An antibody Fv against a damselfish immunoglobulin domain

The starting design was an antibody Fv modelled across several loops of an immunoglobulin domain-containing protein from Pomacentridae, possibly just one domain of that protein. All structures and binding effects described here were inferred by computation, not observed in experiments.

Target: SLHLPQFLLQPSVLLQLLDGNAGLLNSNLGLHTGMEGENITVTCSFSVSGHRKFFCREKCEEGNILIETTEDAAENGRYSIKYEDKPFPSDNYLHVSIKQLKKSDSGWYRCALDRSFLPSSSWDFEIAVKEGEFLSFFLCF

Starting design: VH: EVQLQESGPSLVKPSQTLSLTCSVTGVSITRIDLNWIRKFPGNKFEYMGYISHNGYTNYNPSLKSRISFTRDTSKNQFYLKLNSVTTEDTATYYCAILSEMIWGAGTTVTVSS VL: DVVMTQSPVSLPVSLGDQASISCRSSQSLVYSDGNTFLHWFLQKPGQSPKLLIYKASNRYSGVPDRFSGSGSGTDFTFKISRVEAEDLGVYFCFQTLTTPVTFGGGTKLEIK

Numbering is sequential along each chain and follows no antibody scheme. Target F117 sat among light-chain F37, H39, L51, Y54 and Y60 and heavy-chain M101, with its loop neighbours L118 and P119 also in contact. Elsewhere, heavy-chain H53 lay against target S47 to S49 and N92, and heavy-chain R31 formed a salt bridge with target D85.

In round 1, light-chain Y31Q in CDR-L1 was predicted to be neutral. Like tyrosine, glutamine rested on target P119 and hydrogen-bonded to the S120 backbone, suggesting that these contacts did not require a ring. Heavy-chain S99 lost its contact with target R115. The starting design was retained.

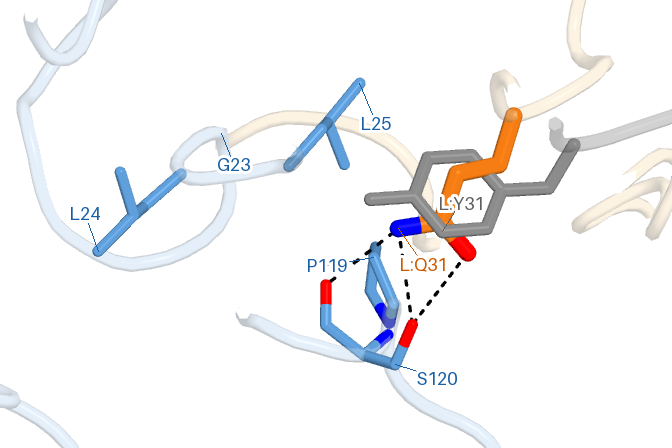
Light-chain Y31Q, with the old side chain in gray, the new one in orange and target residues including L24, P119 and S120 in blue. These views use one predicted model apiece and draw its polar contacts as dashes; the description keeps to bonds found in a majority of the models.

Round 2 combined light-chain Y31W and T96K, and the calculation disfavored the pair. Y31 had engaged target P119 and S120, while T96 in CDR-L3 had touched target L118 and hydrogen-bonded to the F117 backbone. The variant could not be placed reliably and was dropped. A bulkier ring or a charge beside the hydrophobic loop might each have been responsible.

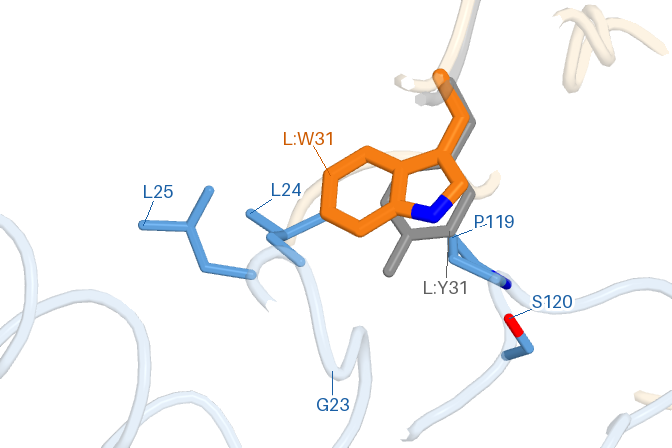
Light-chain Y31W laid onto the earlier pose, near target L24, P119 and S120.

Heavy-chain H53N in CDR-H2 gave a better predicted binder in round 3. Histidine had contacted target S47, V48, S49 and N92, hydrogen-bonding to N92 and the S47 backbone. Asparagine kept only the S49 contact and the N92 bond, but heavy-chain D33 gained hydrogen bonds to the side chain and backbone of target S49. The smaller residue may have let this loop settle against D33.

There were apparent costs: heavy-chain R31 lost its bond to target S49 and approached the like-charged target K53, heavy-chain N54 lost its bond to target D91, and heavy-chain S99 left target R115. Even so, this became the best design so far.

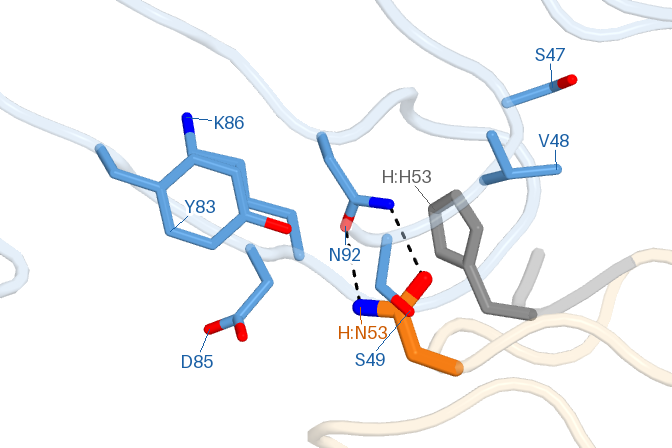
Heavy-chain H53N with target S47, V48, S49 and N92.

In round 4, heavy-chain N53Q made the modelled interaction weaker. Asparagine had met target S49 and N92, whereas the glutamine variant had no dependable pose. With histidine also less favored, the site seemed to suit a short polar side chain, and N53 stayed.

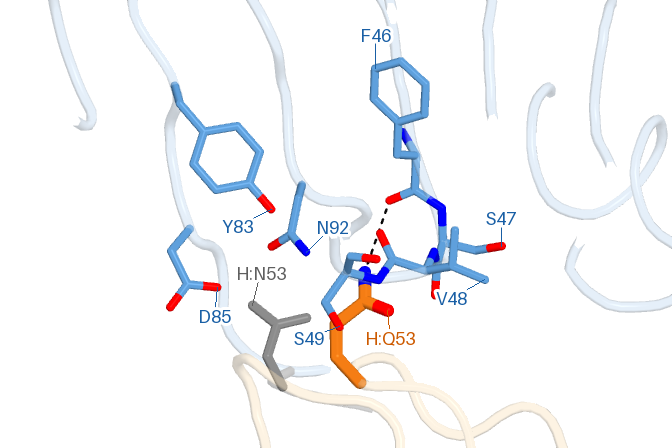
Heavy-chain N53Q beside target S47, S49 and N92.

Round 5 brought heavy-chain Y50W and S99M, which together were predicted to be beneficial. In CDR-H2, tyrosine had only grazed target V48, and the larger tryptophan now lay against it. In CDR-H3, serine had touched target L118 and made backbone hydrogen bonds with S116 and F117; methionine instead reached target G50 and R115. Light-chain Y31 gained contact with target S120, while heavy-chain E100 lost a hydrogen bond to target S116. Added nonpolar contact plausibly helped, but neither mutation was tested alone. Both were carried forward.

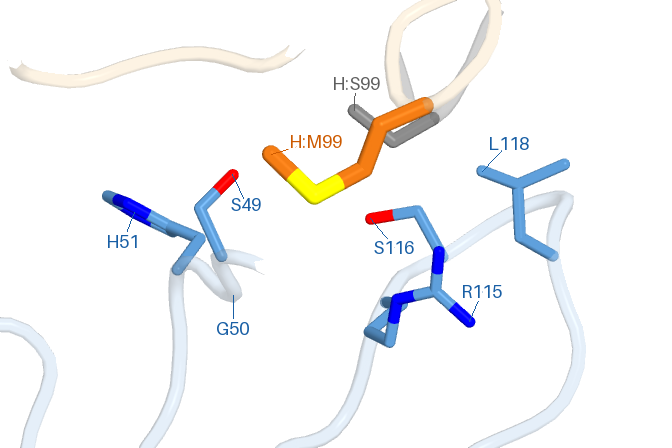
Heavy-chain S99M among target G50, R115, S116 and L118.

Light-chain F37H in CDR-L1, tried in round 6, was strongly disfavored by the calculation. Phenylalanine had spanned target F117, L118 and P119, and with histidine no reliable pose emerged. A smaller, polar ring was probably a poor partner for that hydrophobic stretch. F37 was kept.

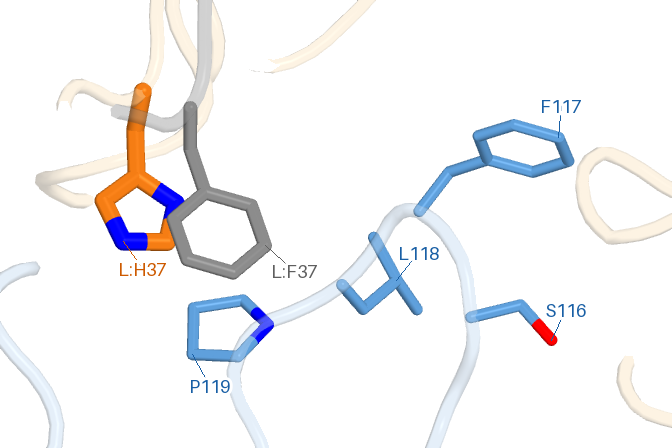
Light-chain F37H laid onto the earlier pose, with target S116 to P119.

Round 7 paired heavy-chain D33L with light-chain T98S and produced a far poorer predicted binder. D33 in CDR-H1 had been hydrogen-bonded to target S49, whereas T98 in CDR-L3 only brushed target N21. Leucine cannot make side-chain hydrogen bonds, so D33L was the likelier cause, although the mutations were not separated and the variant's placement was uncertain. Neither was kept.

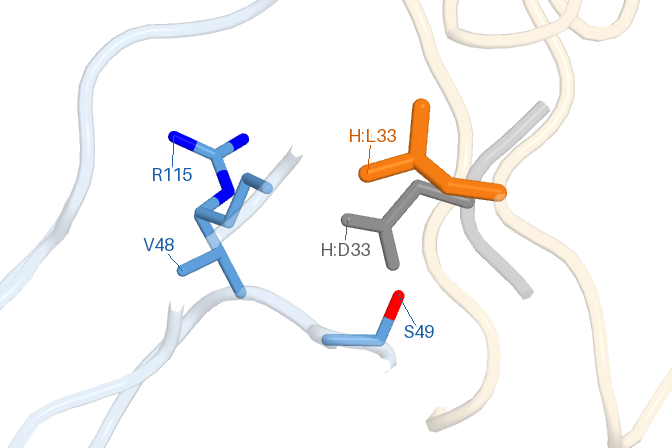
Heavy-chain D33L superimposed on the earlier pose, with target V48, S49 and R115.

In round 8, light-chain K55S and T96Y together were predicted to be strongly deleterious. K55 in CDR-L2 had hydrogen-bonded to the target S116 backbone, and T96 had sat against target F117 and L118. The new contacts could not be established. Tyrosine may have crowded the loop, or serine may have been too short to reach it, and the pair was discarded.

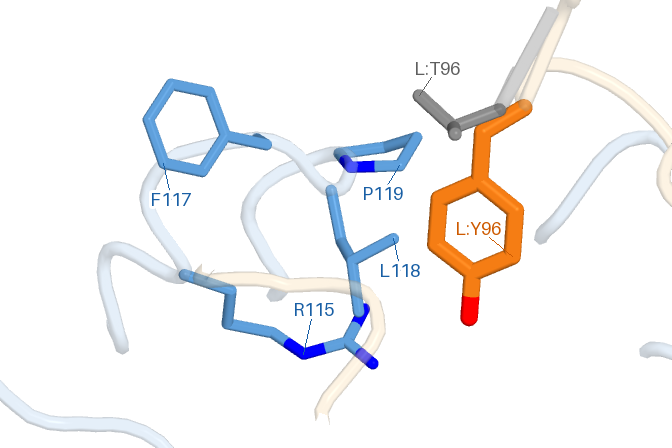
Light-chain T96Y laid onto the earlier pose, near target F117, L118 and P119.

The modelled interaction became much weaker with heavy-chain L98S in round 9. This CDR-H3 leucine had made only marginal contact with target F117 and L118, and the variant had no trustworthy pose, so the contacts did not explain so large an effect. Leucine may have supported the shape of its own loop, and it was retained.

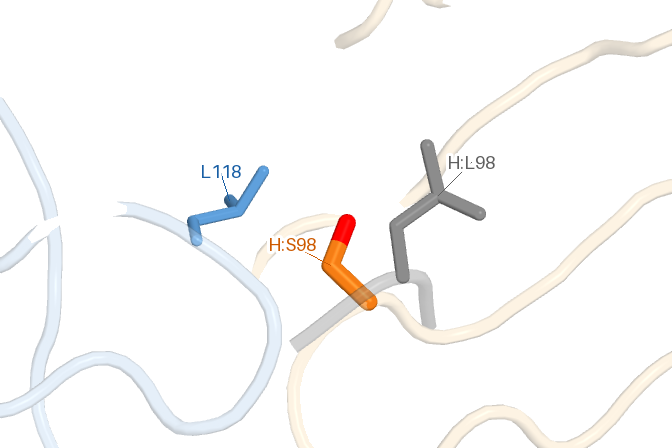
Heavy-chain L98S beside target L118.

Round 10 tested light-chain T96V, which the calculation favored. Valine kept threonine's contact with target L118 but gave up its hydrogen bond to the F117 backbone. Heavy-chain L98 now pressed against target L118, heavy-chain M99 gained a backbone hydrogen bond with target F117, and heavy-chain N54 exchanged a bond to the target S90 backbone for one to N92. Light-chain K55 lost its bond to target S116.

Valine has nearly threonine's shape, with a methyl replacing the hydroxyl, so it probably offered the target leucine a more hydrophobic neighbour without extra bulk. This variant became the best design so far.

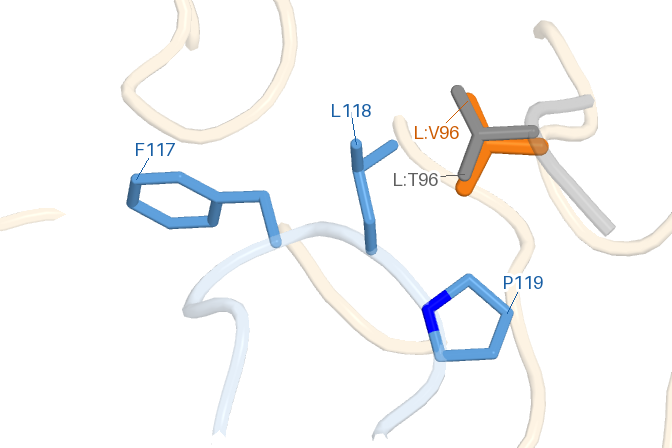
Light-chain T96V with target F117, L118 and P119.

Light-chain L97E in CDR-L3 was a much poorer predicted binder in round 11. Leucine had only skimmed target N21 and P119, and the glutamate variant could not be placed with confidence, leaving no clear explanation in the contacts. A charge near the hydrophobic loop may have been costly. L97 stayed.

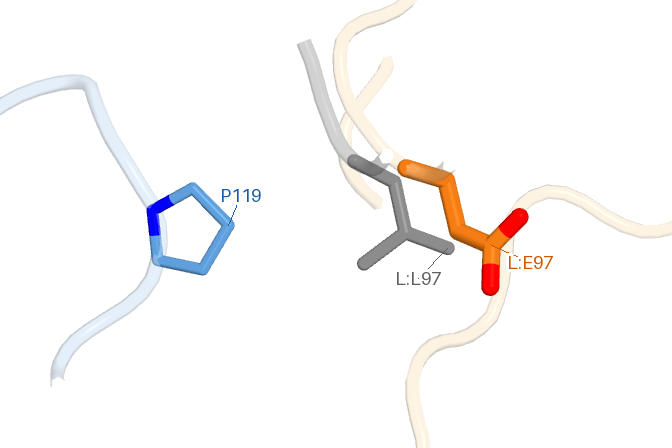
Light-chain L97E superimposed on the earlier pose, near target P119.

In round 12, heavy-chain M99V was predicted to be deleterious. Valine preserved the contacts with target R115 and L118 and the backbone bond with F117, but no longer reached target G50. This suggested that methionine's length was useful for bridging the two target loops, and M99 was kept.

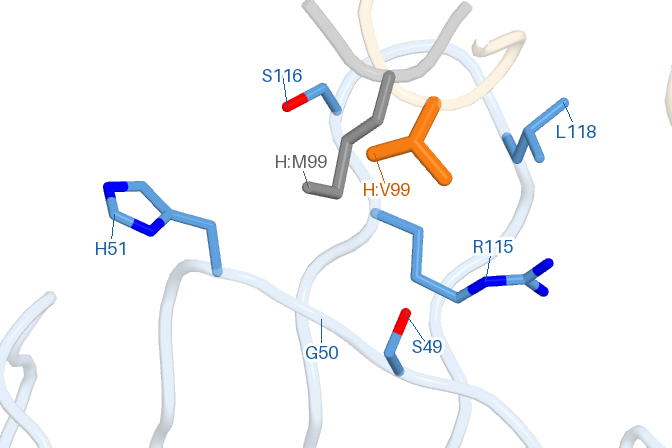
Heavy-chain M99V among target G50, R115 and L118.

Round 13 introduced light-chain F37I, and the modelled interaction got far weaker. Where phenylalanine had covered target F117 to P119, isoleucine gave no reliable pose. Hydrophobicity alone was apparently insufficient, and the mutation was dropped.

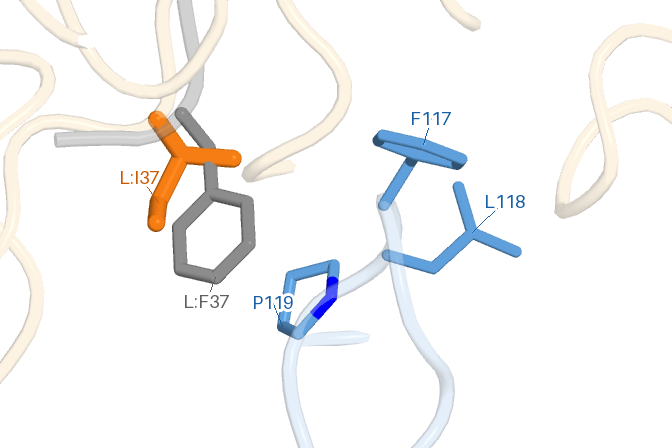
Light-chain F37I laid onto the earlier pose, with target F117, L118 and P119.

Light-chain T98N, in round 14, was predicted to be neutral. Neither threonine nor asparagine made a persistent contact with the target, which probably explained the tolerance. The best design so far was unchanged.

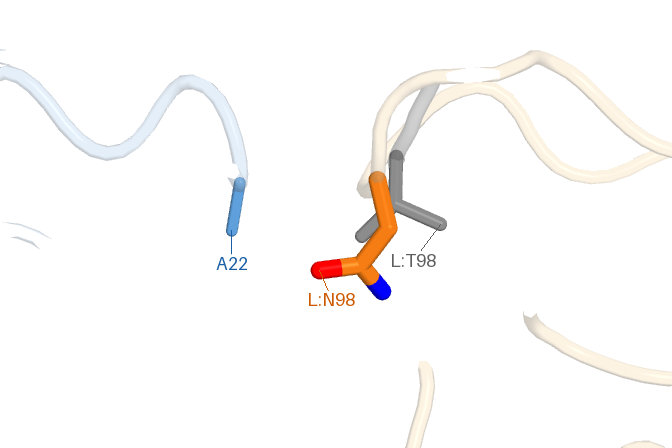
Light-chain T98N with target A22.

In round 15, the calculation strongly disfavored light-chain F37V. Phenylalanine had lain across target F117, L118 and P119, and the valine variant could not be positioned reliably. Taken with histidine and isoleucine, this pointed to a need for a broad, nonpolar aromatic face, and F37 remained.

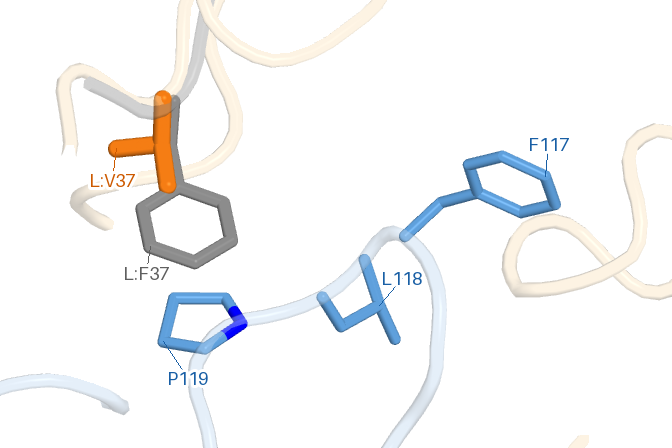
Light-chain F37V superimposed on the earlier pose, with target F117, L118 and P119.

The best design overall came from round 10 and carried heavy-chain Y50W, H53N and S99M with light-chain T96V. It was a far better predicted binder than the start, although confidence in its modelled interface was only moderate.

Final design: VH: EVQLQESGPSLVKPSQTLSLTCSVTGVSITRIDLNWIRKFPGNKFEYMGWISNNGYTNYNPSLKSRISFTRDTSKNQFYLKLNSVTTEDTATYYCAILMEMIWGAGTTVTVSS VL: DVVMTQSPVSLPVSLGDQASISCRSSQSLVYSDGNTFLHWFLQKPGQSPKLLIYKASNRYSGVPDRFSGSGSGTDFTFKISRVEAEDLGVYFCFQVLTTPVTFGGGTKLEIK

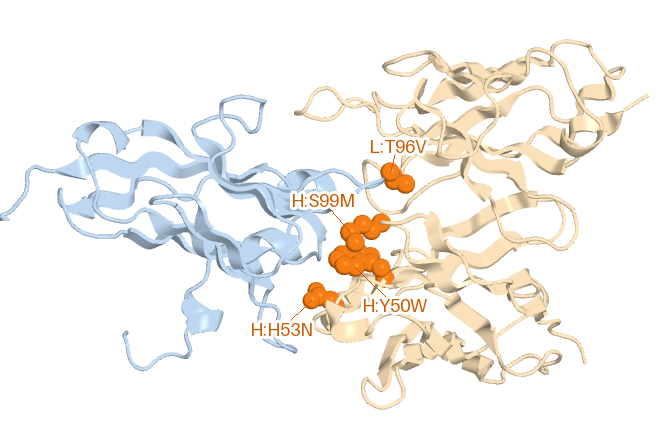
The whole final complex, with the target in pale blue, the binder in pale orange and side chains that differ from the start as orange spheres.

For this target, the predictions favored a largely hydrophobic enclosure around the loop from F117 to P119. Light-chain L51, Y54 and Y60 and heavy-chain M101 lined it, though they were never varied. Among the residues tried, the preferences were phenylalanine at light-chain 37, a small nonpolar side chain at light-chain 96, leucine at heavy-chain 98 and a long, flexible methionine at heavy-chain 99. Around target S49 and N92, the predictions favored short hydrogen-bonding side chains, namely heavy-chain N53 and probably D33. Heavy-chain W50 covered target V48 nearby, but was favored only as part of a pair.

The predictions argued against polar or aliphatic replacements for light-chain F37, serine at heavy-chain 98, a negative charge at light-chain 97, a larger residue at heavy-chain 53 and a shorter one at heavy-chain 99. Bulk or charge at light-chain 96 also looked unfavorable, though that evidence came only from paired mutations.